User: The target is Kinase suppressor of Ras 2.

Target sequence: MEEAAVPAPGHPPPPPLLGPPPPPPPPPPPPPPPLSLQKALQQCELVQNMIDISISNLEGLRTKCATSNDLTQKEIRTLESKLVKYFSRQLSCKRKVALQERNDKLEGFPQLLHWFRIVNVRKEVMEEITPGQLNLEDLLEMTDEQVCMTVKKFGANQEECARLNASLSCLRSVHKSGAKVSSPSLPR

Starting binder: ESKLERALRILRRILKRFLKKEKNPEKKILFRQHIESADKLLKDVSASGSSSSSQISALKKIFYSAHFTADSEDDNFDEDLDTLLDAIYEAQQ

Co-folded model of the target and the binder:
């Protein structure tokens, strides 16, 4: 009456009309070890010191680039690669902290305006953004079109949008793969 | 061995690996100078038997300078960073 027919000998009911689904993907890797809020904050702050030093040096090298040679360009590429890994490390540190334990200080890493300096977005655009109004993680979750619409409200031009979108793609790739990507390259 | 001494030994191991892999002679000189600074700091910490915030800051400055110089294509880059960050955290407790 309400039960599916019990198959008789020689007449098992066929499987569903569609063929069997493909096998499920392999089980996910084990989760990373959890990290206390205090430890995550100290690690993000240590990485932030490396970011601060690296951005300062990157900007100095860019000033020299008007008279630059191939060596200066190689130094710029090396710093950009390290900076992508530092930002990815801060994102990984945050991910290891349980959501209910996170605080506003942890959520302040990584800093969007530091990413804009790496990508060479003009200071005028950065000055239009109120702290907390837009986060780097918000941009990482957007499509290229949404990113462009968002940052053009603050005065970004089309070249800055293109650089930003390419750089976000790079950061997403490095962060998704963890620390396995050697020498990630920021776009020019 | 104090937590700071352990962190300095880890830093020294990382610096020696950077030196071994580095092909640029100018960068090799910088790594040797960093190893020297870490060794002097390790001596001072071992002699005092205690750690201070200024010694932890000195360790961090050596690491920042060396990590800034190092080639990011090093396969151990992220493992070295994790290991040293843990050791510095423990030394600060």
């Amino acid at each position: 009456m309400e039960e599916a027919a019990v198959p008789a000998p020689g007449h098992p009911p066929p499987p569903p009309l569609l063929g069997p689904p493909p096998p499920p993907p392999p089980p996910p890797p084990p989760p990373p070890p959890p990290l206390s809020l205090q430890k995550a904050l100290q690690q993000c702050e240590l990485v932030q010191n490396m970011i601060d030093i690296s951005i300062s040096n990157l900007e100095g090298l860019r000033t020299k680039c008007a008279t630059s040679n191939d060596l200066t360009q190689k130094e710029i590429r090396t710093l950009e690669s390290k900076l992508v890994k530092y930002f990815s490390r801060q994102l990984s540190c945050k991910r290891k902290v349980a959501l209910q334990e996170r605080n506003d200080k942890l959520e302040g890493f990584p800093q969007l305006l530091h990413w804009f300096r790496i990508v060479n977005v003009r200071k005028e655009v950065m000055e239009e953004i109120t702290p907390g109004q837009l986060n780097l993680e918000d941009l990482l979750e957007m499509t290229d079109e949404q990113v462009c619409m968002t940052v053009k409200k603050f005065g970004a031009n089309q070249e800055e949008c293109a650089r930003l979108n390419a750089s976000l793609s790079c950061l997403r790739s490095v962060h998704k793969s963890g620390a396995k990507v050697s020498s990630p390259s920021l776009p020019r | 061995e104090s937590k700071l001494e352990r962190a300095l030994r880890i830093l020294r191991r990382i610096l020696k690996r950077f030196l071994k892999k580095e092909k640029n002679p100018e960068k090799k000189i910088l790594f040797r100078q960093h190893i020297e600074s870490a060794d002097k700091l390790l001596k001072d910490v071992s002699a005092s038997g205690s750690s201070s915030s200024s010694q932890i800051s000195a360790l961090k400055k050596i690491f920042y300078s060396a990590h800034f110089t190092a080639d990011s294509e090093d396969d151990n880059f992220d493992e070295d960073l994790d290991t040293l960050l843990d050791a510095i955290y423990e030394a600060q407790q």

Model: All structures and outcomes here come from computation, not from measured binding.

User: Binder F68, in helix 3, rests against target N57 and L79, and binder D82, in helix 4, forms a salt bridge with target R89. Does F68M+D82S reduce affinity?

Model: No, predicted affinity seems steady, so neither substitution is kept. M68 shifts to target M50, I53 and S54, retaining a backbone hydrogen bond to K82, while S82 only grazes R89. The new packing may offset the lost salt bridge.

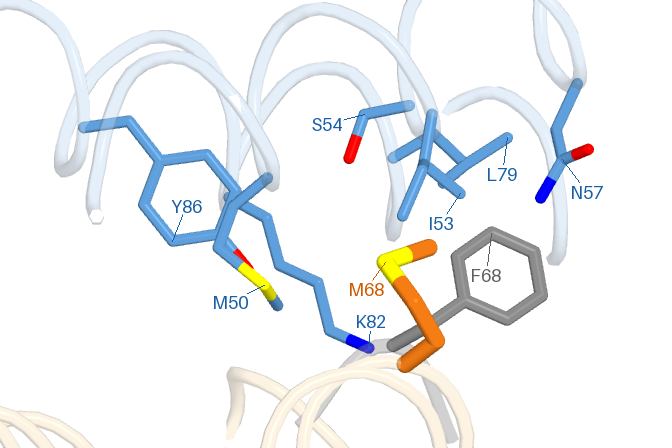
F68M beside target M50, I53, S54 and K82, with the old side chain gray, the new one orange and target residues blue. Dashes in these pictures mark polar contacts in a single prediction; the text counts only contacts that most of the models share.

User: Binder loop residue E73 brushes target S183, and L81, in helix 4, lies against target M50 and R89. Tighter or looser binding after E73D+L81Q?

Model: Looser, in the prediction. D73 hydrogen-bonds to target S183 and Q81 to R89, but position 81 leaves M50. Polar bonds may be poor compensation for that hydrophobic contact.

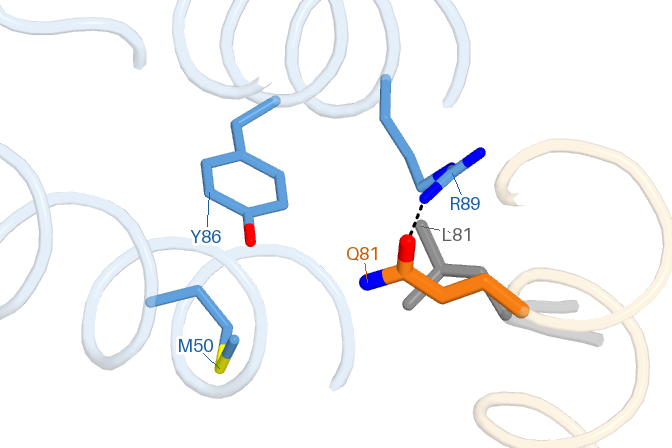
L81Q with target M50, Y86 and R89.

User: Is F68W+D75S a poorer binder than the best design so far? It replaces the ring against target N57 and L79, and a loop aspartate that skims target S182.

Model: Yes, it is predicted to be much poorer. No reliable bound arrangement emerges, so contacts cannot explain why. Tryptophan may be too bulky, but the loop substitution could also be responsible.

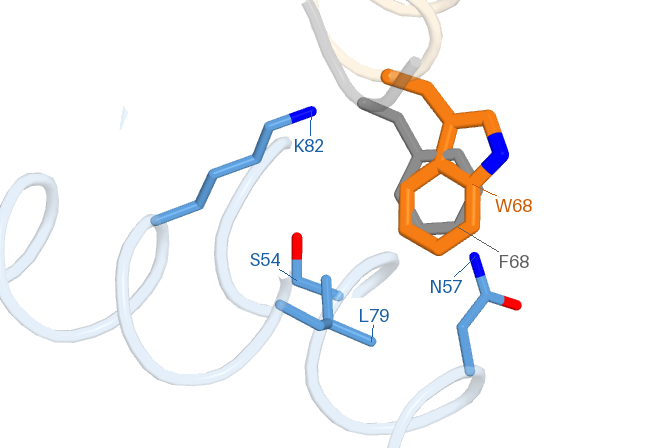
F68W with target S54, N57, L79 and K82.

User: Binder Q92, at the end of helix 4, hardly reaches target Q42. Is Q92N deleterious to binding?

Model: No, it is predicted to be neutral and is not kept. The shorter amide makes equally marginal contact.

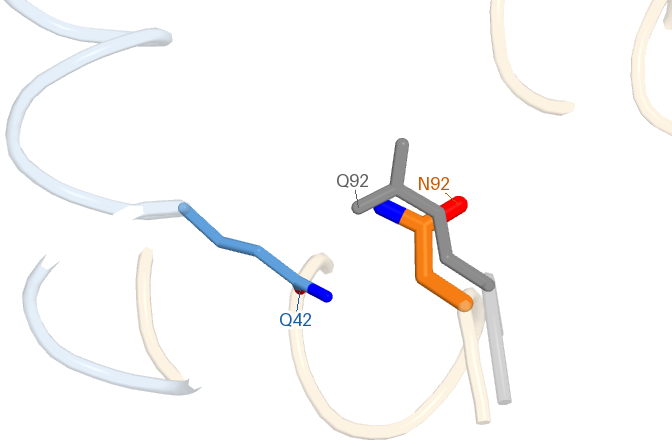
Q92N beside target Q42.

User: Does A38V+Q92S reduce affinity? Binder A38, in helix 2, has no lasting target contact, and Q92 has only its faint one with target Q42.

Model: No, predicted affinity increases, making this the best design so far. S92 hydrogen-bonds to target Q42, while V38 stays off the interface. Binder L81 also gains target Y86, and binder L85 gains V47. The short hydroxyl may seat helix 4 better, though valine could contribute indirectly.

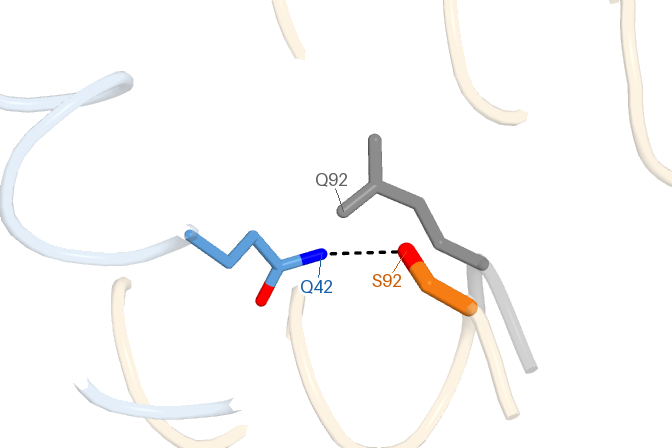
Q92S beside target Q42.

User: Binder L81 now sits against target Y86 and R89. Tighter or looser after L81V?

Model: Neither, really, as modelled, so leucine stays. V81 makes no consistent contact, and binder D78 loses its salt bridge to target K85. However, binder H67 picks up target M50 and binder F77 picks up V47, so neighbors may compensate.

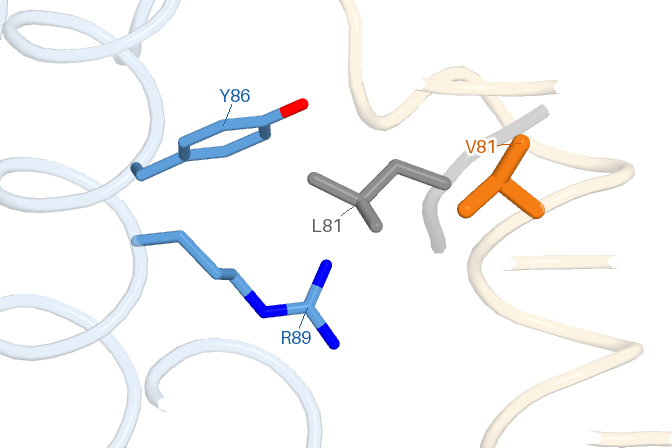
L81V with target Y86 and R89.

User: Binder D75 contacts target K180, including through a backbone hydrogen bond, and F77, in helix 4, lies against target K82, K85 and Y86. Is D75E+F77Q a poorer binder?

Model: Yes, a poorer one by prediction. Neither new residue holds on to the target. Glutamine probably cannot replace a ring lying across lysine stems and a tyrosine, although the lost loop contact may matter too.

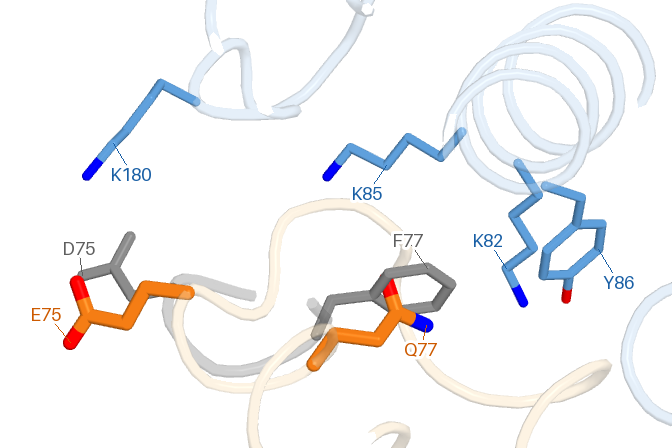
F77Q and D75E with target K82, K85, Y86 and K180.

User: Is L81A+Y89F deleterious? Binder L81 touches target Y86 and R89, and Y89, further along helix 4, covers target Q38, K39 and Q42.

Model: Yes, strongly so in the model. F89 keeps the same partners, but A81 scarcely reaches target R89, and binder L85 loses V47 and R89. Alanine may leave a gap that valine does not, but the missing tyrosine hydroxyl cannot be ruled out.

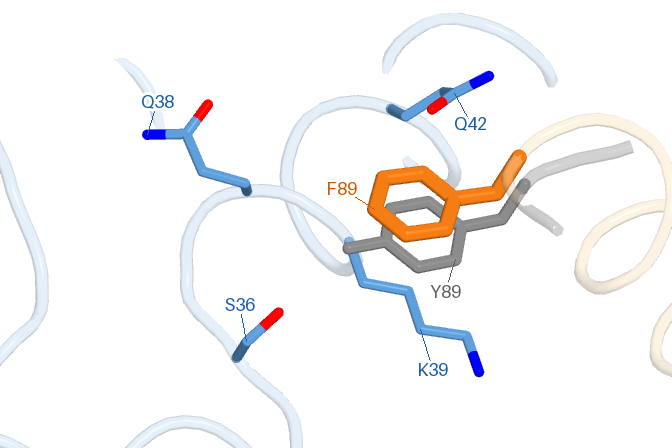
Y89F with target S36, Q38, K39 and Q42.

User: Binder D86, in helix 4, forms a salt bridge with target K39. Does D86H reduce affinity?

Model: Yes, computed affinity decreases. H86 still hydrogen-bonds to K39, but a mostly neutral histidine lacks the charge attraction, which likely explains the drop.

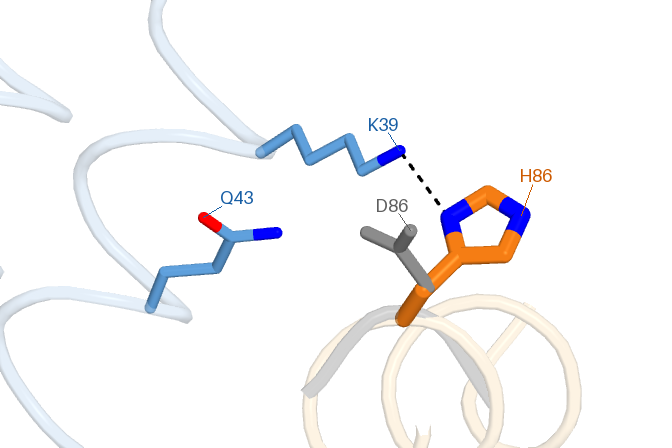
D86H with target K39 and Q43.

User: Binder K60, in helix 3, and I88, in helix 4, both lean on target L46. Tighter or looser after K60I+I88Q?

Model: Much looser, by prediction, and with no trustworthy placement of the binder. Putting polar glutamine against L46, or branched isoleucine in place of flexible lysine, could disturb the fit, but there are no contacts to confirm either idea.

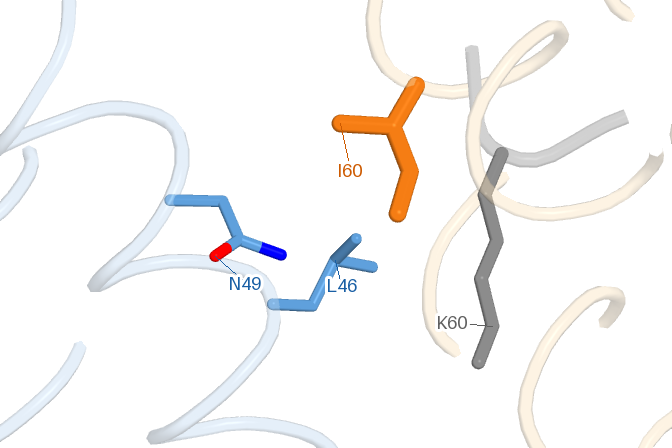
K60I with target L46 and N49.

User: Binder loop residue D74 makes no regular target contact, while D82 pairs with target R89. Is D74G+D82S a poorer binder?

Model: Yes, it is modelled as far poorer. G74 stays off the target, S82 gives up the salt bridge, and binder D78 loses its own to target K85. Since D82S was tolerated alongside F68M, glycine may be loosening the loop, or the earlier methionine may have masked a cost.

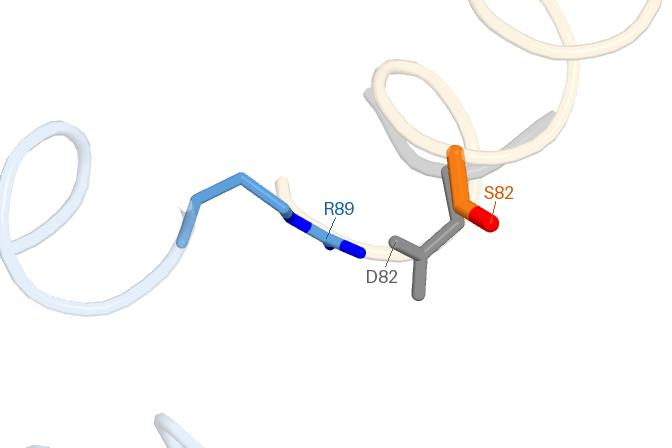
D82S beside target R89.

User: Binder D44, in helix 2, has no settled target contact, and F68 currently touches target I53, N57 and L79. Is D44S+F68D deleterious?

Model: No, it is predicted to be advantageous and becomes the best design so far. D68 hydrogen-bonds to target N57 while keeping I53 and the backbone bond to K82, and binder H67 gains target M50. A small polar group may suit this partly polar site, though S44, still off the interface, could share the credit.

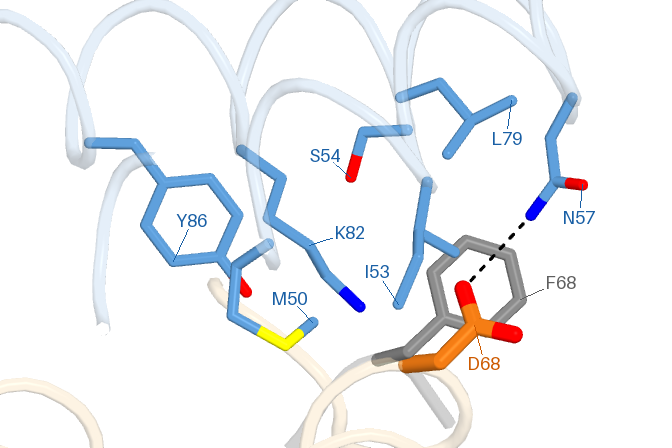
F68D with target I53, N57, K82 and their neighbors.

User: Binder H67, in helix 3, touches target M50 and hydrogen-bonds to target Y86. Does H67F reduce affinity?

Model: No, predicted affinity increases, and this is now the best design so far. F67 loses the Y86 bond but retains M50 and a backbone bond to target K82. Binder F63 and L81 also close in on M50, suggesting that hydrophobic packing there outweighs the hydrogen bond.

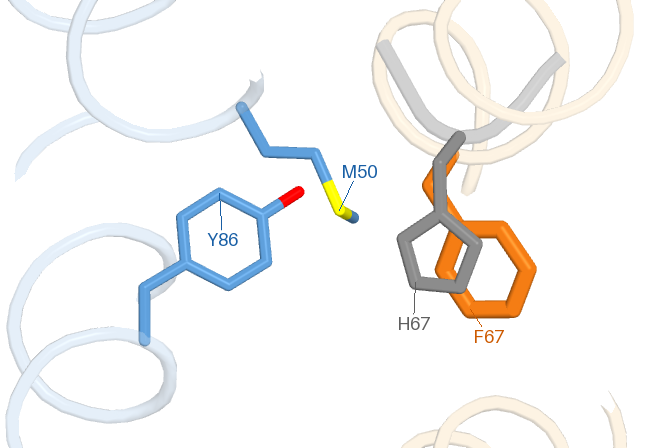
H67F with target M50 and Y86.

User: Binder loop residue S72 hydrogen-bonds to target S81 and touches K82, while L81 rests on target M50 and Y86. Tighter or looser after S72T+L81F?

Model: Looser, as computed. T72 trades the S81 bond for a backbone bond to target K85. F81 adds target V47 and R89, but binder F63 and F67 both lose M50. The larger ring may crowd them out, though the loop changes too.

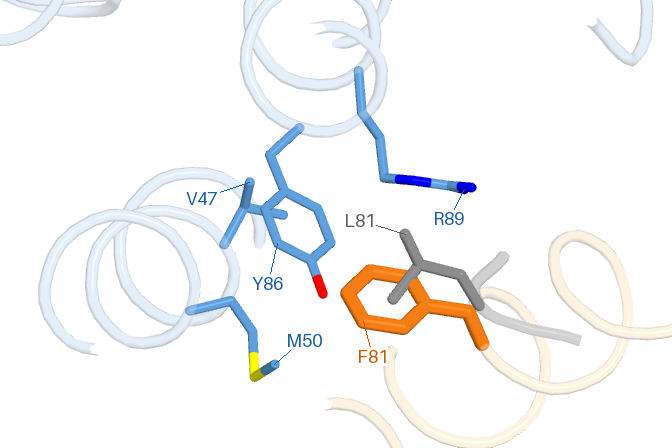
L81F with target V47, M50, Y86 and R89.

User: Binder L81 meets target M50 and Y86, and L85, a turn along, meets target Q43, L46, V47 and R89. Is L81R+L85Q a poorer binder?

Model: Yes, much poorer in the prediction. R81 brings positive charge close to target R89. Q85 hydrogen-bonds to R89 and the Q43 backbone but loses V47. Repulsion and lost hydrophobic packing probably both hurt.

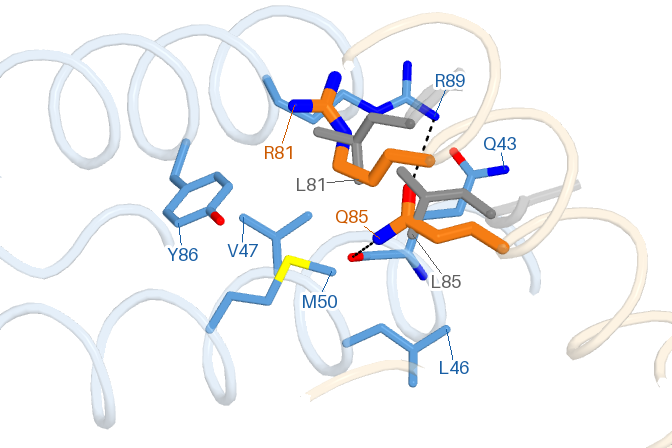
L85Q and L81R with target Q43, L46, V47, M50, Y86 and R89.

User: Which design is best overall, and what does this target want?

Model: The best carries A38V+D44S+H67F+F68D+Q92S. It is predicted to bind far better than the start, with a confidently modelled interface.

Final sequence: ESKLERALRILRRILKRFLKKEKNPEKKILFRQHIESVDKLLKSVSASGSSSSSQISALKKIFYSAFDTADSEDDNFDEDLDTLLDAIYEASQ

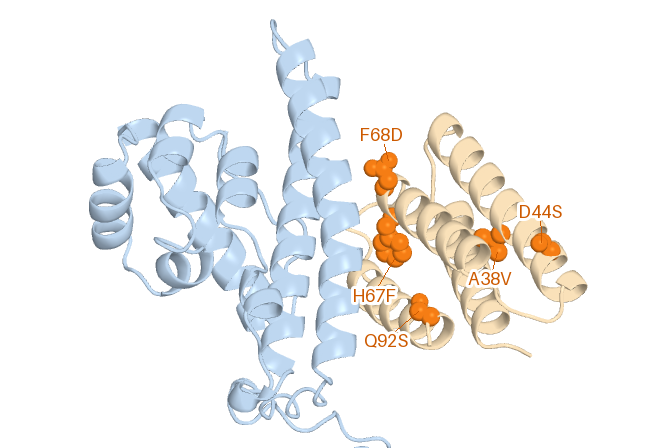
The final complex, with the target pale blue, the binder pale orange and substituted side chains as orange spheres.

The predictions favor a hydrophobic center, with binder F63, Y64, F67 and L81 around target M50, L85 and I88 against target L46, and F77 against target K85 and Y86. Phenylalanine at 67 is the gain isolated most clearly. Position 81 appears to suit a medium aliphatic side chain, leucine or valine.

Around that center, they favor acidic binder residues facing target lysines and arginine: D86 with K39 and, less certainly, D78 with K85 and D82 with R89. Binder Y89 covers target Q38, K39 and Q42, while the short polar D68 and S92 hydrogen-bond to target N57 and Q42.

The predictions disfavor losing the charge at binder position 86. On the weaker evidence of paired substitutions, they also argue against glutamine at 77, 81, 85 or 88, alanine, phenylalanine or arginine at 81, tryptophan at 68 and glycine at 74.